# A minibinder against a Chloroflexota corrinoid adenosyltransferase

A lone aspartate supplies the only acidic side chain at this site on the corrinoid adenosyltransferase from Chloroflexota. It sits on a helical surface rich in serines and hydrophobic residues, bordered by loops. The structures here are all computed, and the effect of each change is inferred from those models, never measured.

Target sequence: MSDNPKIYTKQGDAGKTSLFMGGVVSKSHLRIETCGSLDNAVSAIGLARSLSKNSAITTLLLDLQHDLFTISAEISSVQDLTLNETKILIIQESHVRKLEKKLDEFREEIDISKEFVLPGGSSGSASIDLARALVRSSERKIVEFNESGELKNQKIIQYINRLSDLLFVMARLEDKLNDFKEVTTSDNKRKKIIED

Starting binder, 81 residues: MSEEERERFERRIEEYKRELMEVLDEIAENGDPEEVLEKLYEIRDEIRELKREVPEEFKDAIELLLYFLRFVFEYFDRKNQ

Predicted complex (target, then binder):
Amino acid sequence: MSDNPKIYTKQGDAGKTSLFMGGVVSKSHLRIETCGSLDNAVSAIGLARSLSKNSAITTLLLDLQHDLFTISAEISSVQDLTLNETKILIIQESHVRKLEKKLDEFREEIDISKEFVLPGGSSGSASIDLARALVRSSERKIVEFNESGELKNQKIIQYINRLSDLLFVMARLEDKLNDFKEVTTSDNKRKKIIED
Amino acid sequence: MSEEERERFERRIEEYKRELMEVLDEIAENGDPEEVLEKLYEIRDEIRELKREVPEEFKDAIELLLYFLRFVFEYFDRKNQ
């Protein structure tokens, strides 16, 4: 792979618009890496959907997979103003507000400790926590993609950020609905210090 | 590869993007499912042929086309359940 310097390509194809990244080839690589990270997050949410014992949670997890597919489609395309008018490929303010509304609703149903919760409750909650970790990884890739100047829709960043918070709360709710007791990292840390 | 040859691959890739966008519009406007599906299979086969022809530097761009094609198929399936 000797053809990937960050240096100017003299002219070339679409290189004029992507001088730092080496043209169409560099921009495609960053897009494919970002879409790959989203695919990982979608797969982890799918695993969580298969393991959750609560229909409200599995129904929402499916909607979240569809939203992430929409984000992947938007990132995989260069630009399509025709489809922007139909809005089927665009994460909009309403998608972000839906997450915020669900987050508020679910927070009222659980007692969120001010201490960190250790993932590893039920298989349902553990898999939701794994999905959250992969969503956070996707967020970093989306930020990198945005810094390249290619991300047109800033609602995607808001969405992925809110999704991380929602998945945290959903994992707690999954265990609460199943009477599964959680362990906090602060509890483990404090016990270790005292016993040593 | 000549600069002219590179430009031709880029134009072919952009043409497939446009075709897929047109198919999405057709799906959104309740186009005939049988005709839409036939177009999708034709586009898929053509992109697979293009994948075998392109030099290494275009492989990621073809992967992006395939990601987008997957989305269009999934949107079609949801719309026409």

The binder presents mainly helix 3, with support from helix 1. Its Arg70 forms a salt bridge with the target's Asp39, while its Leu64, Tyr67, Phe68 and Phe71 line the interface. Every change is to the binder and is made on the current lead, the best design so far.

## A61D+F73R

With A61D+F73R in place, the target is predicted to be engaged better than by the starting design, and both changes are kept. Neither of these helix 3 positions had a steady contact. Asp61 now hydrogen-bonds to the target's Ser28, a natural partner for a carboxylate, while Arg73 still has none. The pose also shifts, bringing the binder's Phe68 onto the target's Ser77 and away from Leu89, so neither change can take sole credit.

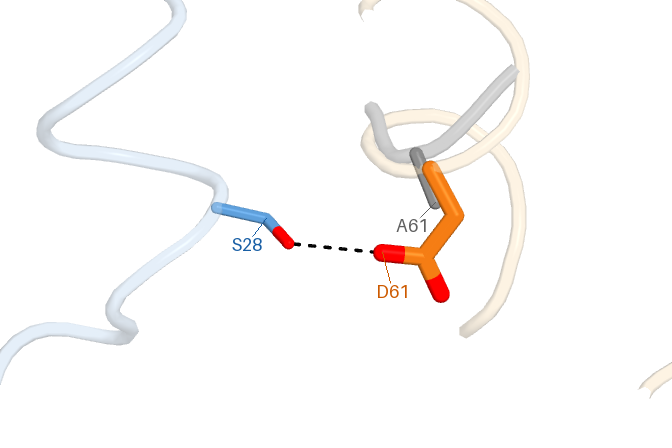
A61D beside the target's Ser28, with the old side chain gray, the new one orange and target residues blue. Throughout, dashed lines are the polar contacts of just the one model drawn; a bond that most other predictions lack is treated as absent in the text.

## L20I

The L20I variant's modelled grip is tighter than before, and it becomes the current lead. Neither leucine nor isoleucine at this helix 1 position makes steady contact with the target, so the contacts do not explain the gain.

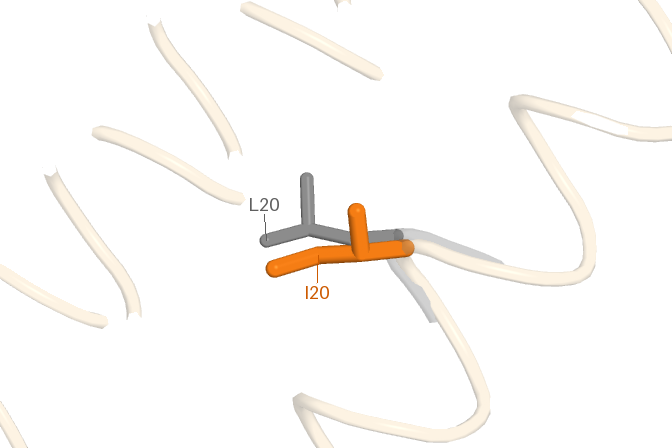
L20I, with no target residue near enough to draw.

## K17I+L64F

The K17I+L64F variant is expected to lose a great deal of affinity and is dropped. Lys17, on helix 1, lay against the target's Val78, and Leu64, on helix 3, against Ser28, Arg31 and Ser76. The model can no longer place the binder reliably. A phenyl ring may crowd the leucine's niche, but the loss of the lysine could also be responsible.

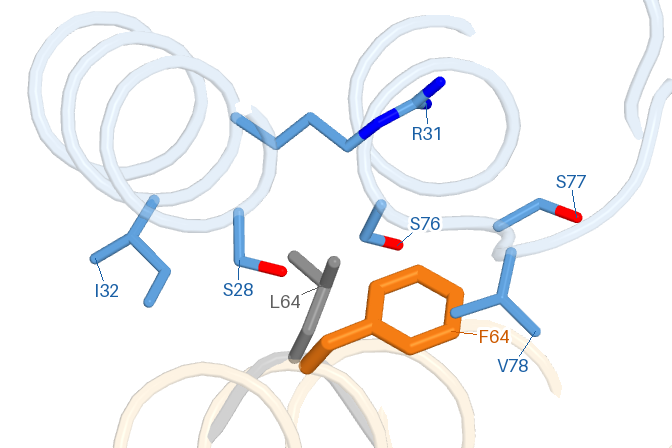
L64F, laid onto the earlier pose, among the target's Ser28, Arg31, Ile32 and Ser76.

## Y75M

Y75M gives a weaker predicted hit than the current lead, so tyrosine stays. Both side chains reach from helix 3 to the target's loop residues Ile88 and Leu89. With the partners unchanged, I can only suggest that a rigid ring covers this hydrophobic pair better than a flexible chain.

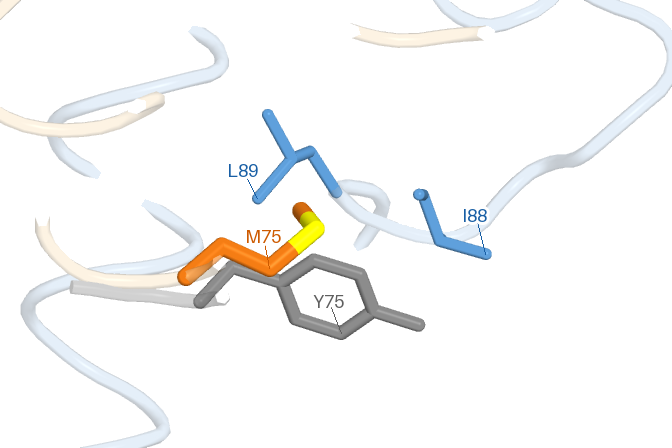
Y75M against the target's Ile88 and Leu89.

## L64H

The L64H variant's computed affinity appears lower than the current lead's, and leucine is retained. Histidine keeps the target's Arg31 and Ser76, trades Ser28 for Val78, and adds a hydrogen bond to the Ser76 backbone. However, the binder's Asp60 and Glu63 leave the target's Ile32, and its Phe68 leaves Ala73. The polar ring probably disturbs more packing than its hydrogen bond repays.

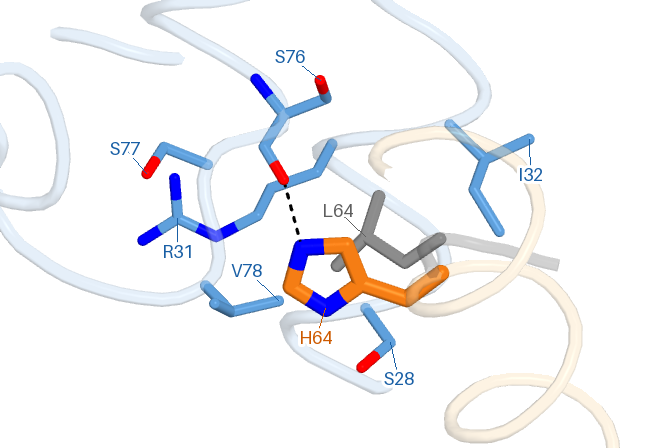
L64H near the target's Arg31, Ser76 and Val78.

## K17R

With K17R in place, predicted engagement improves, making this the current lead. Lysine touched only the target's Val78, whereas arginine also reaches Gln79, plausibly through its greater length and broad guanidinium group. On helix 3, Leu64 picks up the target's Ile32, and the backbone of Phe68 hydrogen-bonds to the target's Ser76.

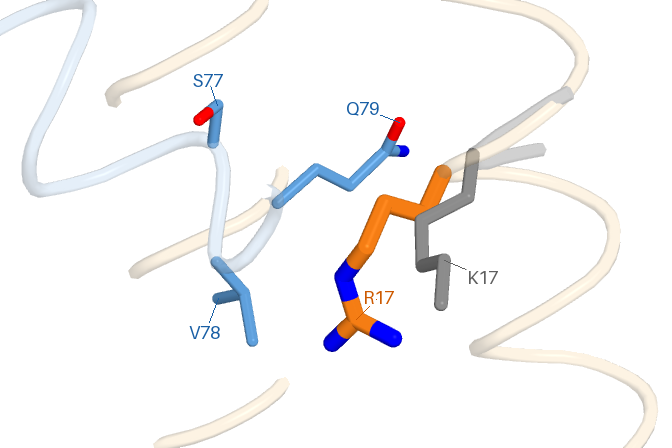
K17R alongside the target's Ser77, Val78 and Gln79.

## F71G

The F71G variant has a tighter computed grip than before and is carried forward. The phenylalanine on helix 3 rested on the target's Phe69, Ser72 and Ala73; glycine only grazes Ala73 and Leu89. Other contacts rearrange, with the binder's Tyr67 gaining the target's Asp39 and Ser76, and its Tyr75 losing Leu89. Glycine usually destabilizes a helix, so I suspect the benefit comes from removing a ring that kept the surfaces from settling together.

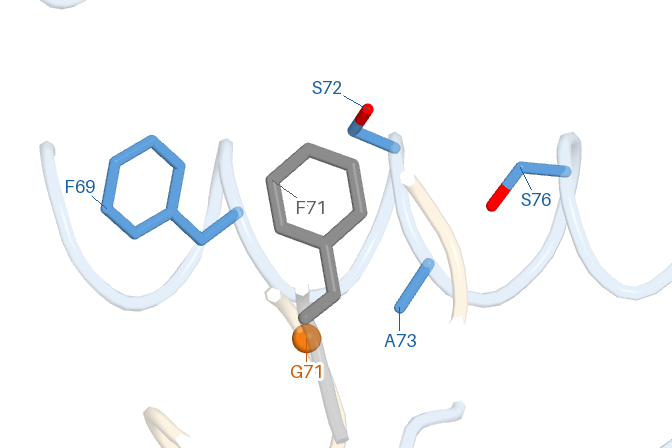
F71G opposite the target's Phe69, Ser72, Ala73 and Ser76.

## D25I

D25I is predicted to cost much of the affinity and is discarded. Asp25, on helix 1, has no steady target contact, yet the isoleucine variant yields no dependable pose. The contacts offer no explanation.

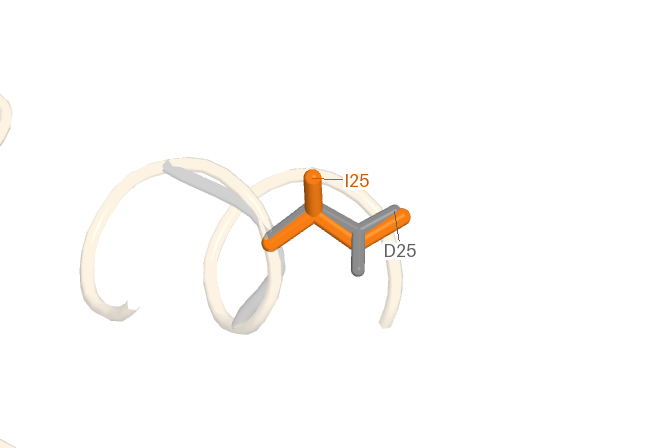
D25I, laid onto the earlier pose, with no target residue within drawing range.

## F68Q+R70Y+E74Q

The binder with F68Q+R70Y+E74Q is a far weaker predicted hit, and none of these helix 3 changes is kept. Gln68 preserves the phenylalanine's contacts with the target's Ser76 and Ser77, adding a hydrogen bond to Ser77. Tyr70 loses the arginine's salt bridge to the target's Asp39 and its hydrogen bond to Ser72, and Gln74 loses the target's His66. The binder's Tyr67 also lets go of Asp39. Dismantling these polar links is a likely cause, though the three effects cannot be separated.

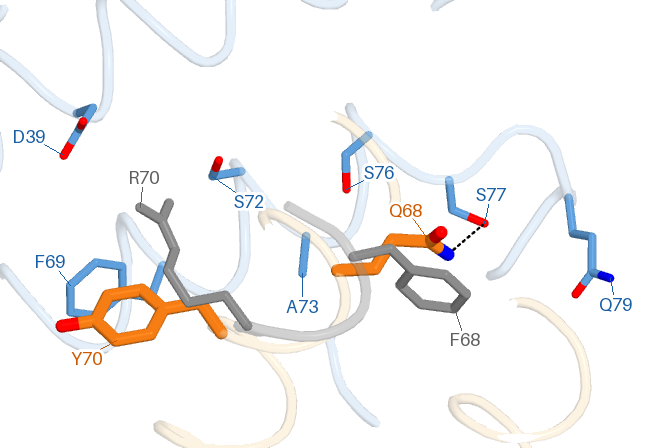
F68Q and R70Y near the target's Asp39, Phe69, Ser72, Ser76 and Ser77.

## Y67E

Computed affinity for Y67E seems far lower than for the current lead, which stands. Tyr67, on helix 3, covered the target's Ile32, Cys35 and Ser76 and hydrogen-bonded to Asp39. With glutamate, no trustworthy pose emerges. A carboxylate probably suits neither the hydrophobic patch nor the like charge of Asp39.

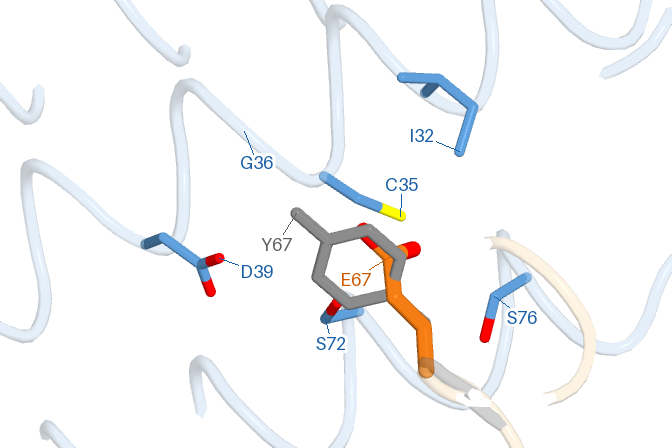
Y67E, laid onto the earlier pose, near the target's Ile32, Cys35, Asp39 and Ser76.

## Y67L

With Y67L in place, the model has the target engaged about as well as by the current lead, which keeps its tyrosine. Leucine retains the target's Cys35 and Ser76 but gives up Ile32 and Asp39, while the binder's Leu64 gains Val78. The tyrosine's hydrogen bond therefore looks dispensable, and the trouble with glutamate was more likely its charge.

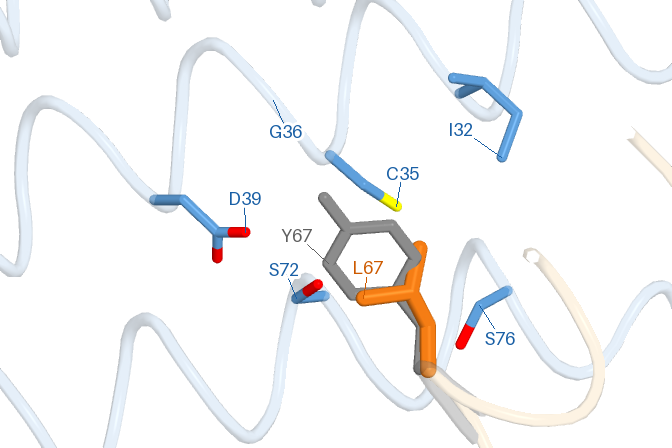
Y67L facing the target's Ile32, Cys35, Asp39 and Ser76.

## E7R+M21A+E74D

The E7R+M21A+E74D variant's predicted grip is tighter than before, and all three changes enter the current lead. On helix 1, position 7 has no steady contact either way, and Ala21 only brushes the target's Gln79, where methionine lay on Leu81. On helix 3, Asp74 keeps the glutamate's hydrogen bond to the target's His66 and its contact with Phe69. The binder's Arg17 gains the target's Ser77, while its Tyr67 loses Ser76 and the hydrogen bond to Asp39. Shorter side chains may permit a closer fit, but no change is tested alone.

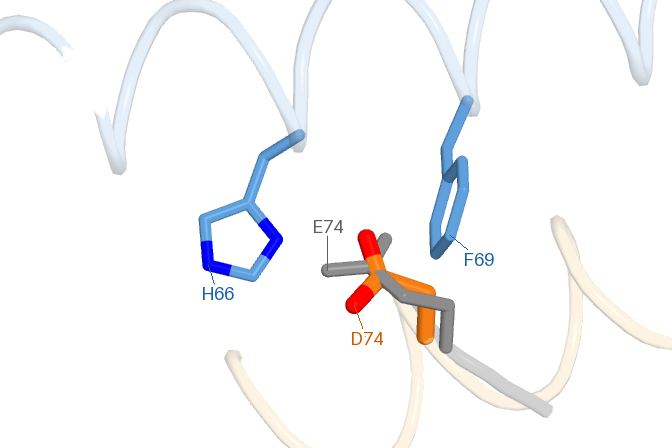
E74D beside the target's His66 and Phe69.

## L24M

The L24M variant is expected to keep roughly the current lead's affinity and is not adopted. From helix 1, methionine touches the target's Ile88 and Leu89, as leucine did, and adds Leu81. Either hydrophobic chain seems to suit this patch, with no evident return on the extra reach.

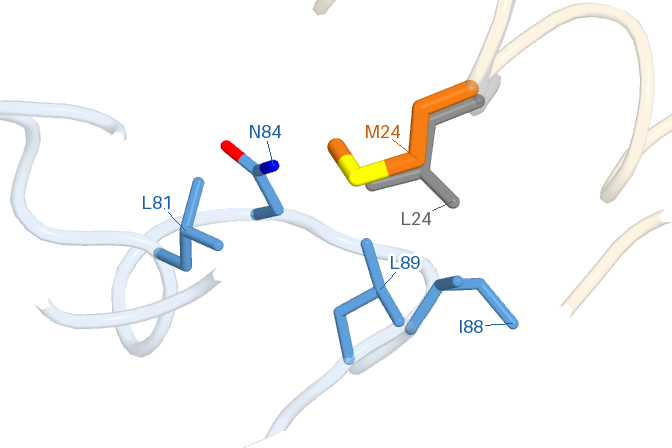
L24M among the target's Leu81, Asn84, Ile88 and Leu89.

## R17Y+Y67V

R17Y+Y67V makes a weaker predicted hit than the current lead and is set aside. Tyr17 still lies on the target's Ser77 and Val78, but hydrogen-bonds to the backbone of Ser76 instead of Ser77. Val67 keeps the target's Cys35 and exchanges Ile32 and Asp39 for Ser72 and Ser76. Leucine gave up the same two contacts without penalty, so the cause may be valine's small, beta-branched shape, the loss of arginine, or both.

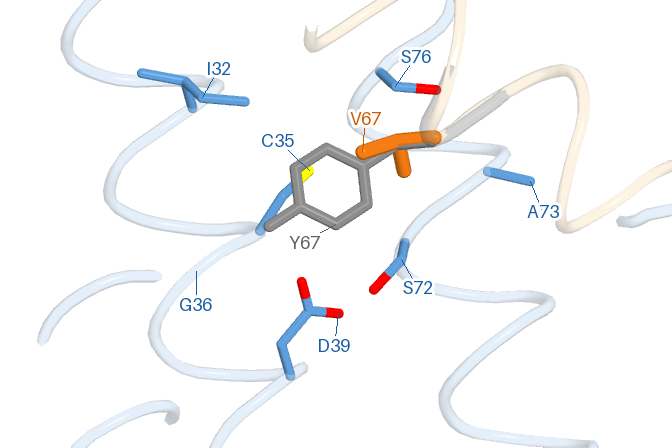
Y67V near the target's Ile32, Cys35, Asp39, Ser72 and Ser76.

## F68E

The F68E variant's modelled affinity appears lower than the current lead's, so phenylalanine remains. Glutamate keeps the backbone hydrogen bond to the target's Ser76 and the contact with Ser77, but no longer packs against Ala73 or Ser76. The binder's Arg17 also loses the target's Ser77. A charged chain probably fills this spot less well than an aromatic ring, and may draw the arginine away.

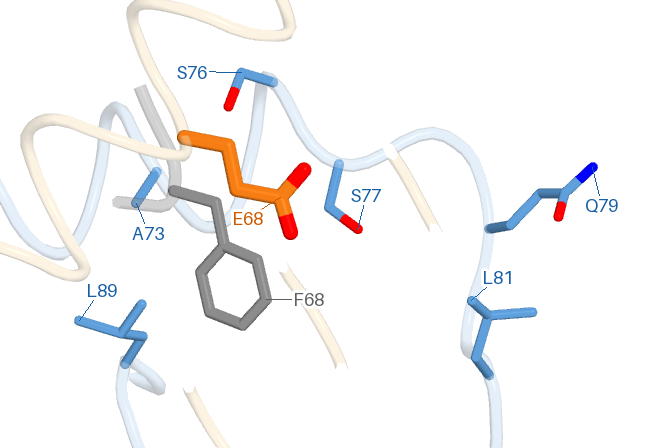
F68E near the target's Ala73, Ser76 and Ser77.

## The overall best design

The best design carries E7R+K17R+L20I+M21A+A61D+F71G+F73R+E74D. It is predicted to bind far better than the start, with a confidently modelled interface.

Final sequence: MSEEERRRFERRIEEYRREIAEVLDEIAENGDPEEVLEKLYEIRDEIRELKREVPEEFKDDIELLLYFLRGVRDYFDRKNQ

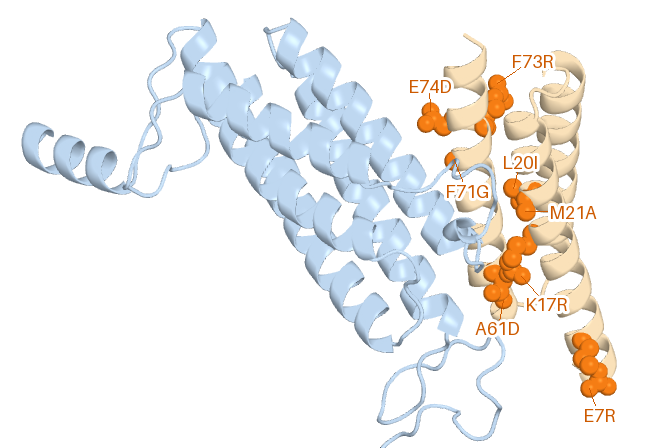
The final complex, with the target pale blue, the binder pale orange and the changed side chains as orange spheres.

## What this target wants

The predictions favor a hydrophobic center on binder helix 3: leucine at 64 against the target's Arg31, Ile32 and Ser76, tyrosine or leucine at 67 over Cys35, and phenylalanine at 68 on Ala73, Ser76 and Ser77. At binder position 71, glycine is preferred to phenylalanine. The target's Ile88 and Leu89 suit leucine or methionine at binder position 24, and tyrosine is favored over methionine at 75.

Around this center, the models favor the binder's Arg17 along the target's Ser77 and Val78. The best design also pairs binder Asp61 with target Ser28, Arg70 with Asp39 and Asp74 with His66, although none of these three is tested alone. The predictions argue against glutamate at binder positions 67 and 68, histidine at 64, and isoleucine at 25, even though that last position has no steady contact with the target.